Changing a nanobody against a peroxiredoxin

The target was a peroxiredoxin from unclassified Candidatus Aminicenantes, possibly a single domain of it: MAKKMVLALASSGVEKLTVGGIILSGAVAQDMEVKVFLLLGGAYAFRKDVADKIQDPGEAHYNKEELLNGFQRANVPYWLDYYKQAKELGNVTFLLCGTAGKIWISDKPEDFVDLVDEVCGIGEYISSIEEADFHIII

The starting nanobody, numbered sequentially along its chain, was: QVQLQESGGGLVQAGGSLRLSCAASGYTISDFLTGWYRQAPGKEREFVAAILLLGPAKYADSVKGRFTISRDNAKNTVYLQMNSLKPEDTAVYYCAAINLSRGKRTYWGQGTQVTVSS

Predicted complex (target, then binder):
Amino acid sequence: MAKKMVLALASSGVEKLTVGGIILSGAVAQDMEVKVFLLLGGAYAFRKDVADKIQDPGEAHYNKEELLNGFQRANVPYWLDYYKQAKELGNVTFLLCGTAGKIWISDKPEDFVDLVDEVCGIGEYISSIEEADFHIII
Amino acid sequence: QVQLQESGGGLVQAGGSLRLSCAASGYTISDFLTGWYRQAPGKEREFVAAILLLGPAKYADSVKGRFTISRDNAKNTVYLQMNSLKPEDTAVYYCAAINLSRGKRTYWGQGTQVTVSS
Repeated sequence: MAKKMVLALASSGVEKLTVGGIILSGAVAQDMEVKVFLLLGGAYAFRKDVADKIQDPGEAHYNKEELLNGFQRANVPYWLDYYKQAKELGNVTFLLCGTAGKIWISDKPEDFVDLVDEVCGIGEYISSIEEADFHIII
Repeated sequence: QVQLQESGGGLVQAGGSLRLSCAASGYTISDFLTGWYRQAPGKEREFVAAILLLGPAKYADSVKGRFTISRDNAKNTVYLQMNSLKPEDTAVYYCAAINLSRGKRTYWGQGTQVTVSS
């Protein structure tokens, strides 16, 4: 039986989204079933008008230029590419928290990048982590 | 312009091995999601293997443990080492390069035939 992961994205910091993408890539390579929940920061980052433009660190003491230069030296792709790759090759469902969506724009999937599959509430999130083998929040 | 050229296909007995190559030009192979797909007669094209961004390989269940994907960045080439071949592996094998940046675009090679006889 495939292992199940819940990955919750609570931050819109570029380093957090990148780490989430790297974790998701590892899960896909291990053939896990993954549900990606877009909480407050994730819902912001996945807006159509935002997703291509995130460069700021979420951690207040990080130097932005140093971080971005480090990504370039290590050949780290833009954070969103990890999630697109996971959708292309993995068993991955992206779920938008409806309240988080409304805080930023709406609970309508068309206001978010095409990766978003469903809109959900906190009940589905809790039920999903109860069933998961792994739960990670970033 | 992005071009992909496969080679290494052929006829092999069951239990044998083949190594496919995909030579890429017009892009740097580490910048795209690059992998292998196959299509048997009368079936839809299916995923075989890919090298994911920043490193891990993913395999279809049907080839796991028998096939190994690798790349040589200096030669701008991706390889598929196919061991313990079965008649069910008979298909046209396609190299694919997928640019996941703004507006997904997929480039395909022309394919190379692999035939595994009993």

All structures and outcomes here were computationally predicted, and none was measured.

Trial 1. With L52M + Y59L + S101N, the modelled interface deteriorated. The binder's CDR2 residue Leu52 had rested against target Val28, Ala29 and Gln85, and methionine also reached Ser25 and Leu89. Binder position 59 lost a faint contact with target Asp31, position 101 stayed marginal, and Pro56 left target Ala29. The contacts did not explain the decline, and the starting design remained the running best.

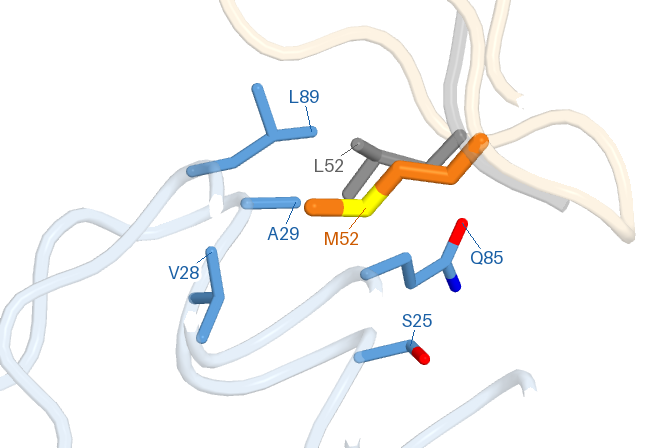
L52M near target Ser25, Val28, Ala29, Gln85 and Leu89, with the old side chain gray, the new one orange and target residues blue. Dashes in these pictures mark polar contacts in a single prediction; the discussion ignores those that don't recur across predictions.

Trial 2. L100F improved the modelled interface and became the running best. In the binder's CDR3, Leu100 had leaned on target Lys84 and Gln85 and made a backbone hydrogen bond with Lys84. Phenylalanine kept all this and extended to Asp81 and Glu88. These helical residues are polar, but their side chains include carbon stretches that a broad ring could plausibly cover better.

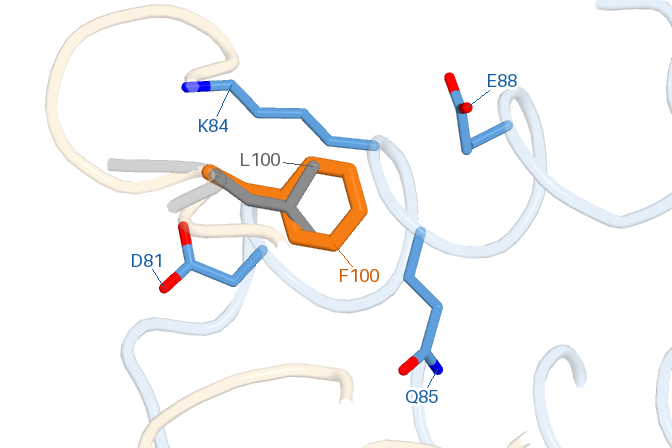
L100F with target Asp81, Lys84, Gln85 and Glu88.

Trial 3. L52T made the modelled interface deteriorate and was dropped. The binder's Leu52 had by now been bridging target Ala29 and Gln85, whereas threonine reached only Gln85. A new contact between binder Ala50 and target Leu89 did not compensate. Threonine was probably too short and polar to fill this space between helices.

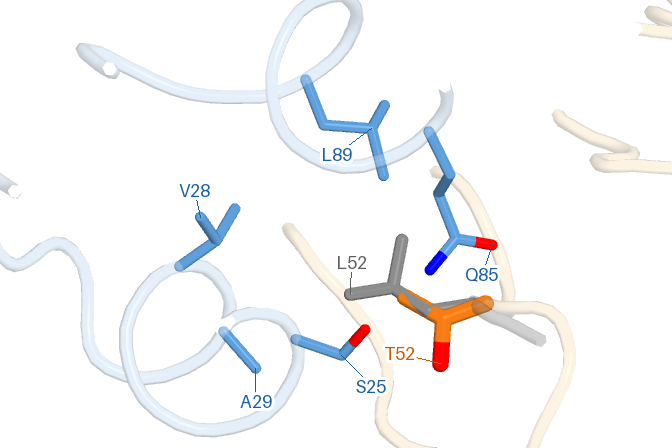
L52T with target Ser25, Val28, Ala29, Gln85 and Leu89.

Trial 4. A57L + R102G gave an improved modelled interface, and both changes were kept. Binder position 57 only grazed target Ala29 before and after, though Lys58 replaced Pro56 against that alanine. Arg102 had no lasting target contact in the running best, while Gly102 made a backbone hydrogen bond with target Lys84. Glycine's flexibility may have let CDR3 settle closer, but neither change was tested alone.

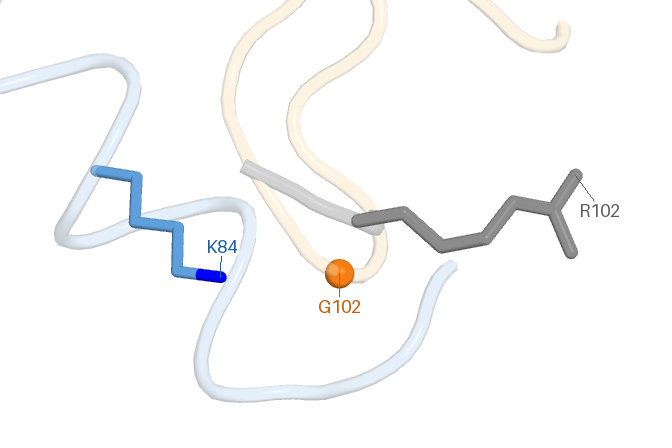
R102G with target Lys84.

Trial 5. After Y59F + G102N, the modelled interface deteriorated, so the running best stood. Phenylalanine at binder position 59 brushed target Asp31 just as tyrosine had, but Asn102 lost the backbone hydrogen bond with target Lys84. That loss was the likelier cause, suggesting that the loop needed a shape most accessible to glycine.

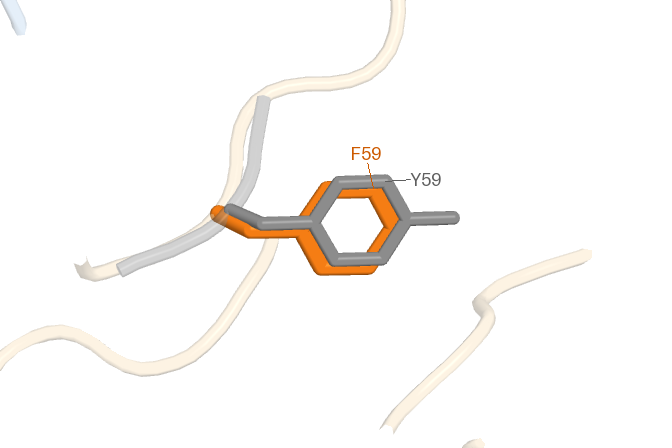
Y59F, with no target residue close enough to be drawn.

Trial 6. L33S + L54F + K58I + F100R caused a large deterioration in the modelled interface and was discarded. The binder could no longer be placed reliably, leaving only the old contacts to interpret. Its Leu33 had touched target Gln85 and Leu89, and Leu54 had met Ile22, Val76, Pro77 and Tyr82. Binder Lys58 had formed a salt bridge with target Asp31 and a hydrogen bond to the Val28 backbone, neither possible for an isoleucine side chain. With the Phe100 ring gone too, no single change could be blamed.

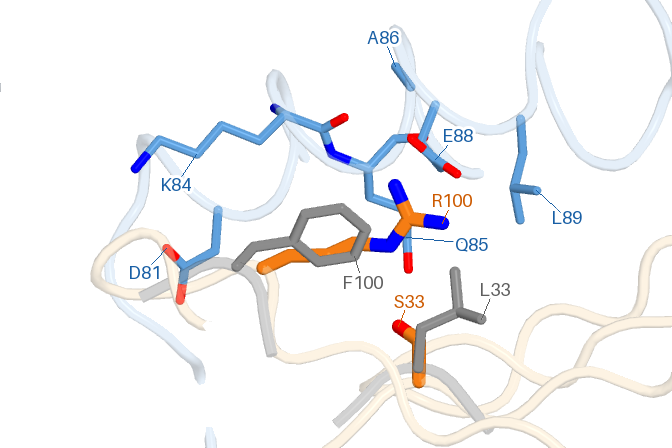
F100R and L33S laid onto the earlier pose, with target Asp81, Lys84, Gln85, Glu88 and Leu89.

Trial 7. The modelled interface deteriorated sharply with L52I + K104I, and neither change was kept. The binder's position became uncertain. Its Leu52 had sat against target Ala29 and Gln85, and its Lys104 had formed a salt bridge with target Glu88. Isoleucine branches nearer the backbone than leucine and may have fitted poorly at 52, though the lost positive charge could also have mattered.

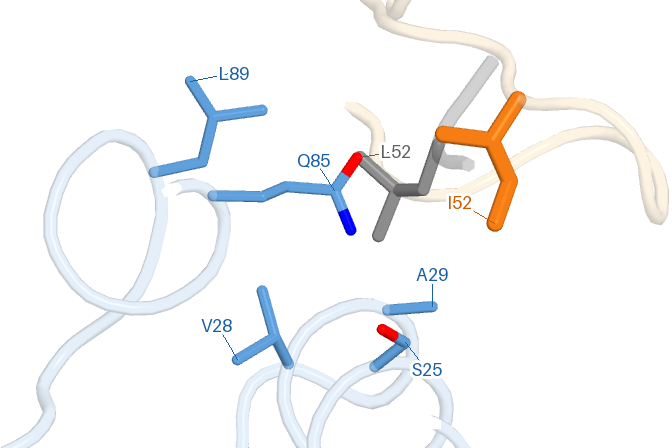
L52I laid onto the earlier pose, with target Ser25, Val28, Ala29, Gln85 and Leu89.

Trial 8. L57S + K58T + F100S left the modelled interface far poorer, with no trustworthy placement, and was set aside. Binder Leu57 had been peripheral. However, threonine lacked Lys58's charge and reach toward target Asp31, and serine offered little of Phe100's surface against the target helix. Those losses probably mattered most.

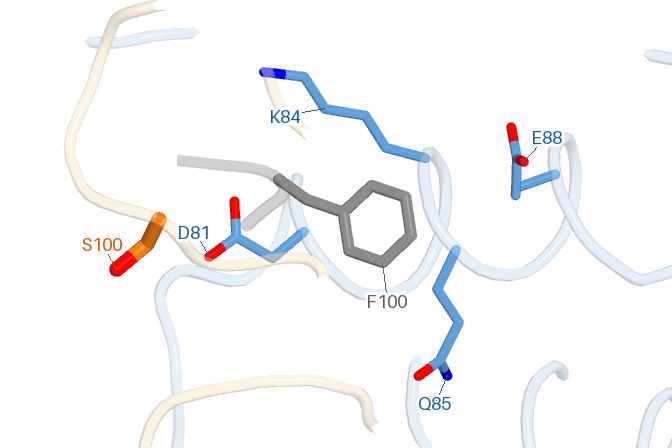
F100S laid onto the earlier pose, with target Asp81, Lys84, Gln85 and Glu88.

Trial 9. S101R left the modelled interface essentially unchanged and was not adopted. The binder's Ser101 had skimmed target Asp81, while arginine lay against Tyr78 in a target loop. It formed no salt bridge, and the added contact brought no clear benefit.

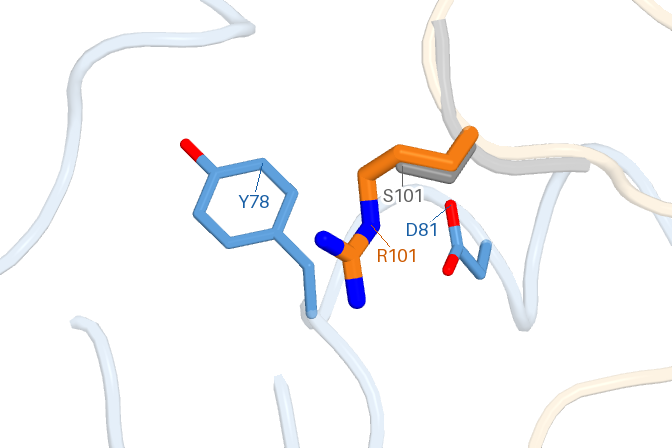
S101R with target Tyr78 and Asp81.

Trial 10. Under L52F + L54N + Y59F + I98E, the modelled interface deteriorated, and the running best held. Binder Phe52 gained target Ser25, Val28 and Leu89 but lost Ala29. Asn54 kept target Tyr82 and hydrogen-bonded to Gln85, giving up Ile22, Val76 and Pro77, while position 59 stayed marginal. Glu98 put a negative charge beside target Glu88, where isoleucine had been neutral. Repulsion may have contributed, as may lost contacts at binder Leu53, Lys58 and Phe100.

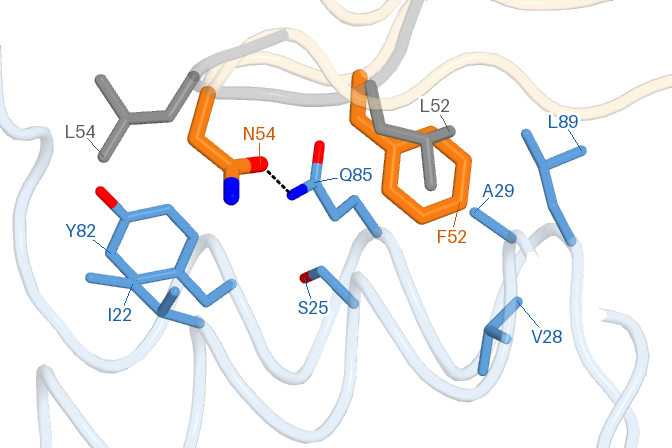
L52F and L54N with target Ile22, Ser25, Val28, Ala29, Tyr82, Gln85 and Leu89.

Trial 11. S30D + F32W + S101R + K104I improved the modelled interface, and the whole set was carried forward. In the binder's CDR1, previously unengaged position 30 gained a backbone hydrogen bond with target Asn75, while position 32 still made no lasting contact. Arg101 now formed salt bridges with target Asp52 and Asp81 and lay along Tyr78, despite the like charge of nearby Lys84. Ile104 traded the Glu88 salt bridge for contact with Lys84, and binder Ile98 left Glu88. Since S101R alone had been neutral, its companions may have helped position it. The result also pointed toward L52I as the problem in trial 7.

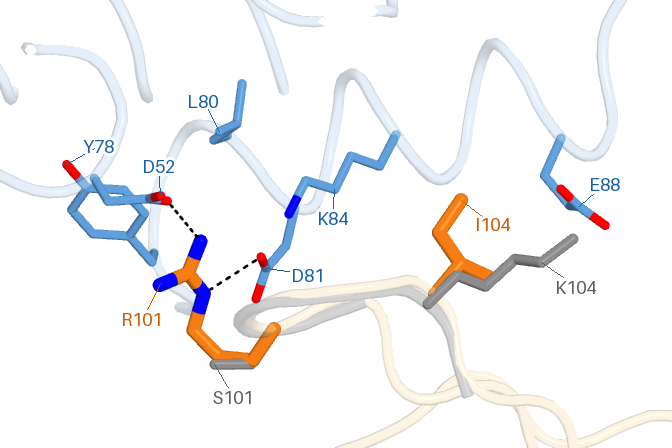
S101R and K104I with target Asp52, Tyr78, Asp81, Lys84 and Glu88.

Trial 12. D30A + R101H + G102L brought a steep deterioration in the modelled interface and was rejected. Binder Ala30 lost the bond to target Asn75. His101, shorter than arginine and mostly uncharged, retained target Tyr78 but neither salt bridge. Leu102 lost the backbone bond to target Lys84, as asparagine had, and Ile104 also left that lysine. These polar losses probably added up.

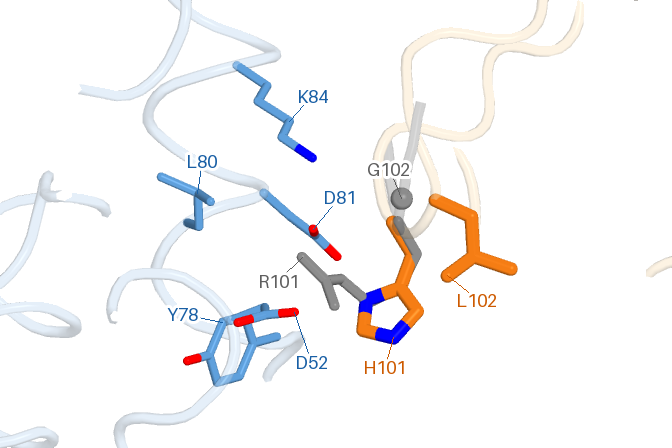
R101H and G102L with target Asp52, Tyr78, Asp81 and Lys84.

Trial 13. I29V made no appreciable difference to the modelled interface, and the running best stayed. Neither side chain at this CDR1 position of the binder engaged the target, so removing one carbon seemed to matter little.

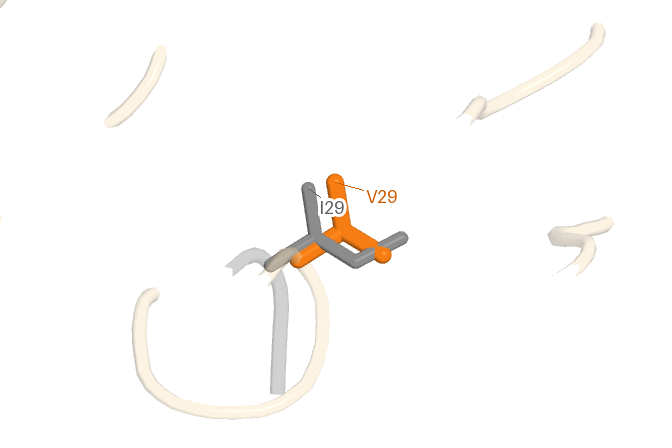
I29V, with no target residue near enough to be drawn.

Trial 14. With L52E + L54I + L57I + F100V, the modelled interface deteriorated severely, and the changes were abandoned. No dependable arrangement of the complex emerged. Glutamate brought charge to where binder Leu52 had met target Ala29 and Gln85, and valine was much smaller than the Phe100 ring. Either could have been costly, though the isoleucines replacing binder Leu54, near target Pro77, and peripheral Leu57 could not be cleared.

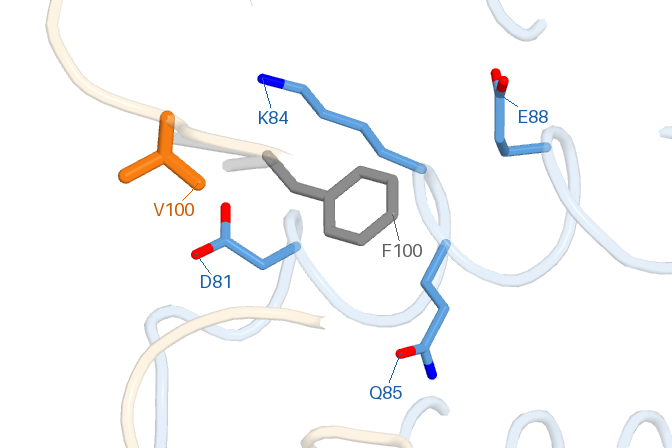
F100V laid onto the earlier pose, with target Asp81, Lys84, Gln85 and Glu88.

Trial 15. I29V + D31T + L54G improved the modelled interface and became the running best. Binder Val29 stayed out of contact. Thr31 rested against target Asn75 where the binder's Asp31 had hydrogen-bonded, and Asp30 exchanged its backbone bond to Asn75 for another hydrogen bond. Gly54 gave up leucine's contacts with target Val76 and Pro77 and only skimmed Tyr82. Yet binder Leu52 regained target Val28, and Leu53 added a backbone hydrogen bond with Ser25. Glycine may have let CDR2 seat more closely, though its effect could not be separated from that of D31T.

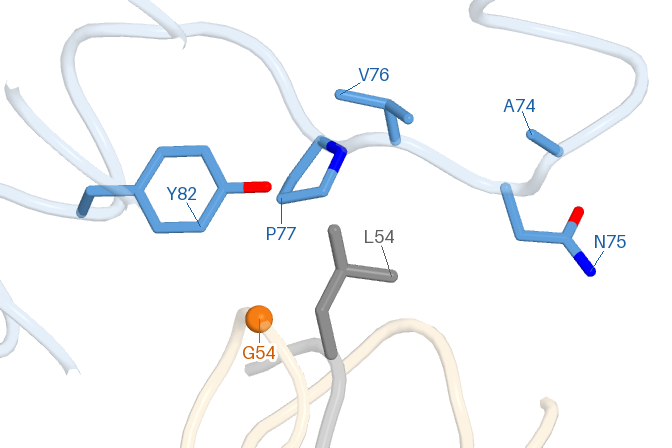
L54G with target Ala74, Asn75, Val76, Pro77 and Tyr82.

Trial 16. L52A + L53S produced a large deterioration in the modelled interface and was not kept. The binder's placement became unreliable. Its Leu52 had covered target Val28, Ala29 and Gln85, and its Leu53 had covered Pro77, Asp81, Tyr82 and Gln85. Shrinking both probably hollowed out the nonpolar center of the interface.

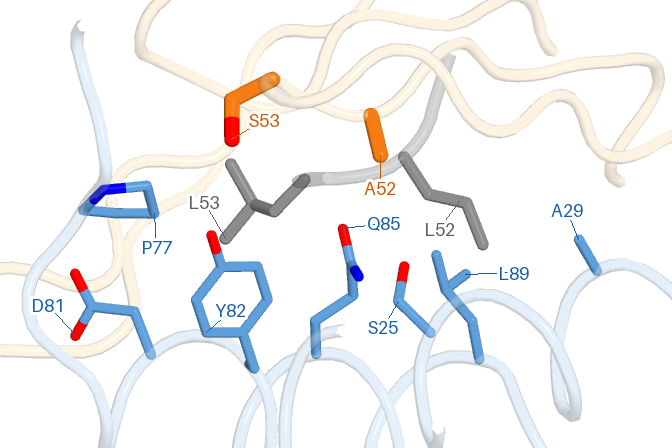
L53S and L52A laid onto the earlier pose, with target Ser25, Ala29, Pro77, Asp81, Tyr82 and Gln85.

The best design overall came from trial 15 and carried I29V + S30D + D31T + F32W + L54G + A57L + L100F + S101R + R102G + K104I. Its modelled interface was confidently predicted and far better than the starting one.

Its sequence was: QVQLQESGGGLVQAGGSLRLSCAASGYTVDTWLTGWYRQAPGKEREFVAAILLGGPLKYADSVKGRFTISRDNAKNTVYLQMNSLKPEDTAVYYCAAINFRGGIRTYWGQGTQVTVSS

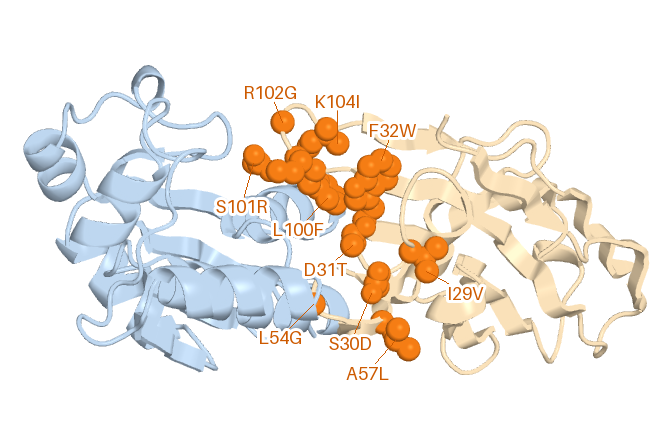
The final complex, with the target pale blue, the binder pale orange and side chains that differ from the start as orange spheres.

For this target, the predictions favored nonpolar side chains against the helices, with polar partners around them. Binder Leu52 and Leu53 formed the center near target Ala29, Tyr82 and Gln85, with Leu33 beside Leu89. Phe100, the only change to improve the modelled interface alone, covered the helix face from Asp81 to Glu88. At the edges, the best design placed Lys58 and Lys64 by target Asp31, Arg101 by Asp52 and Asp81, and Asp30 and Thr31 by Asn75. Glycines at binder positions 54 and 102 accompanied new backbone hydrogen bonds.

The predictions disfavored every tested replacement of binder Leu52, although only threonine was tried alone. They also went against combinations that removed Phe100 or Lys58, shrank Leu53, replaced Gly102 or put an acid beside target Glu88. Extra contacts did not guarantee a gain, and the favored designs were those that preserved this center while adjusting the loops around it.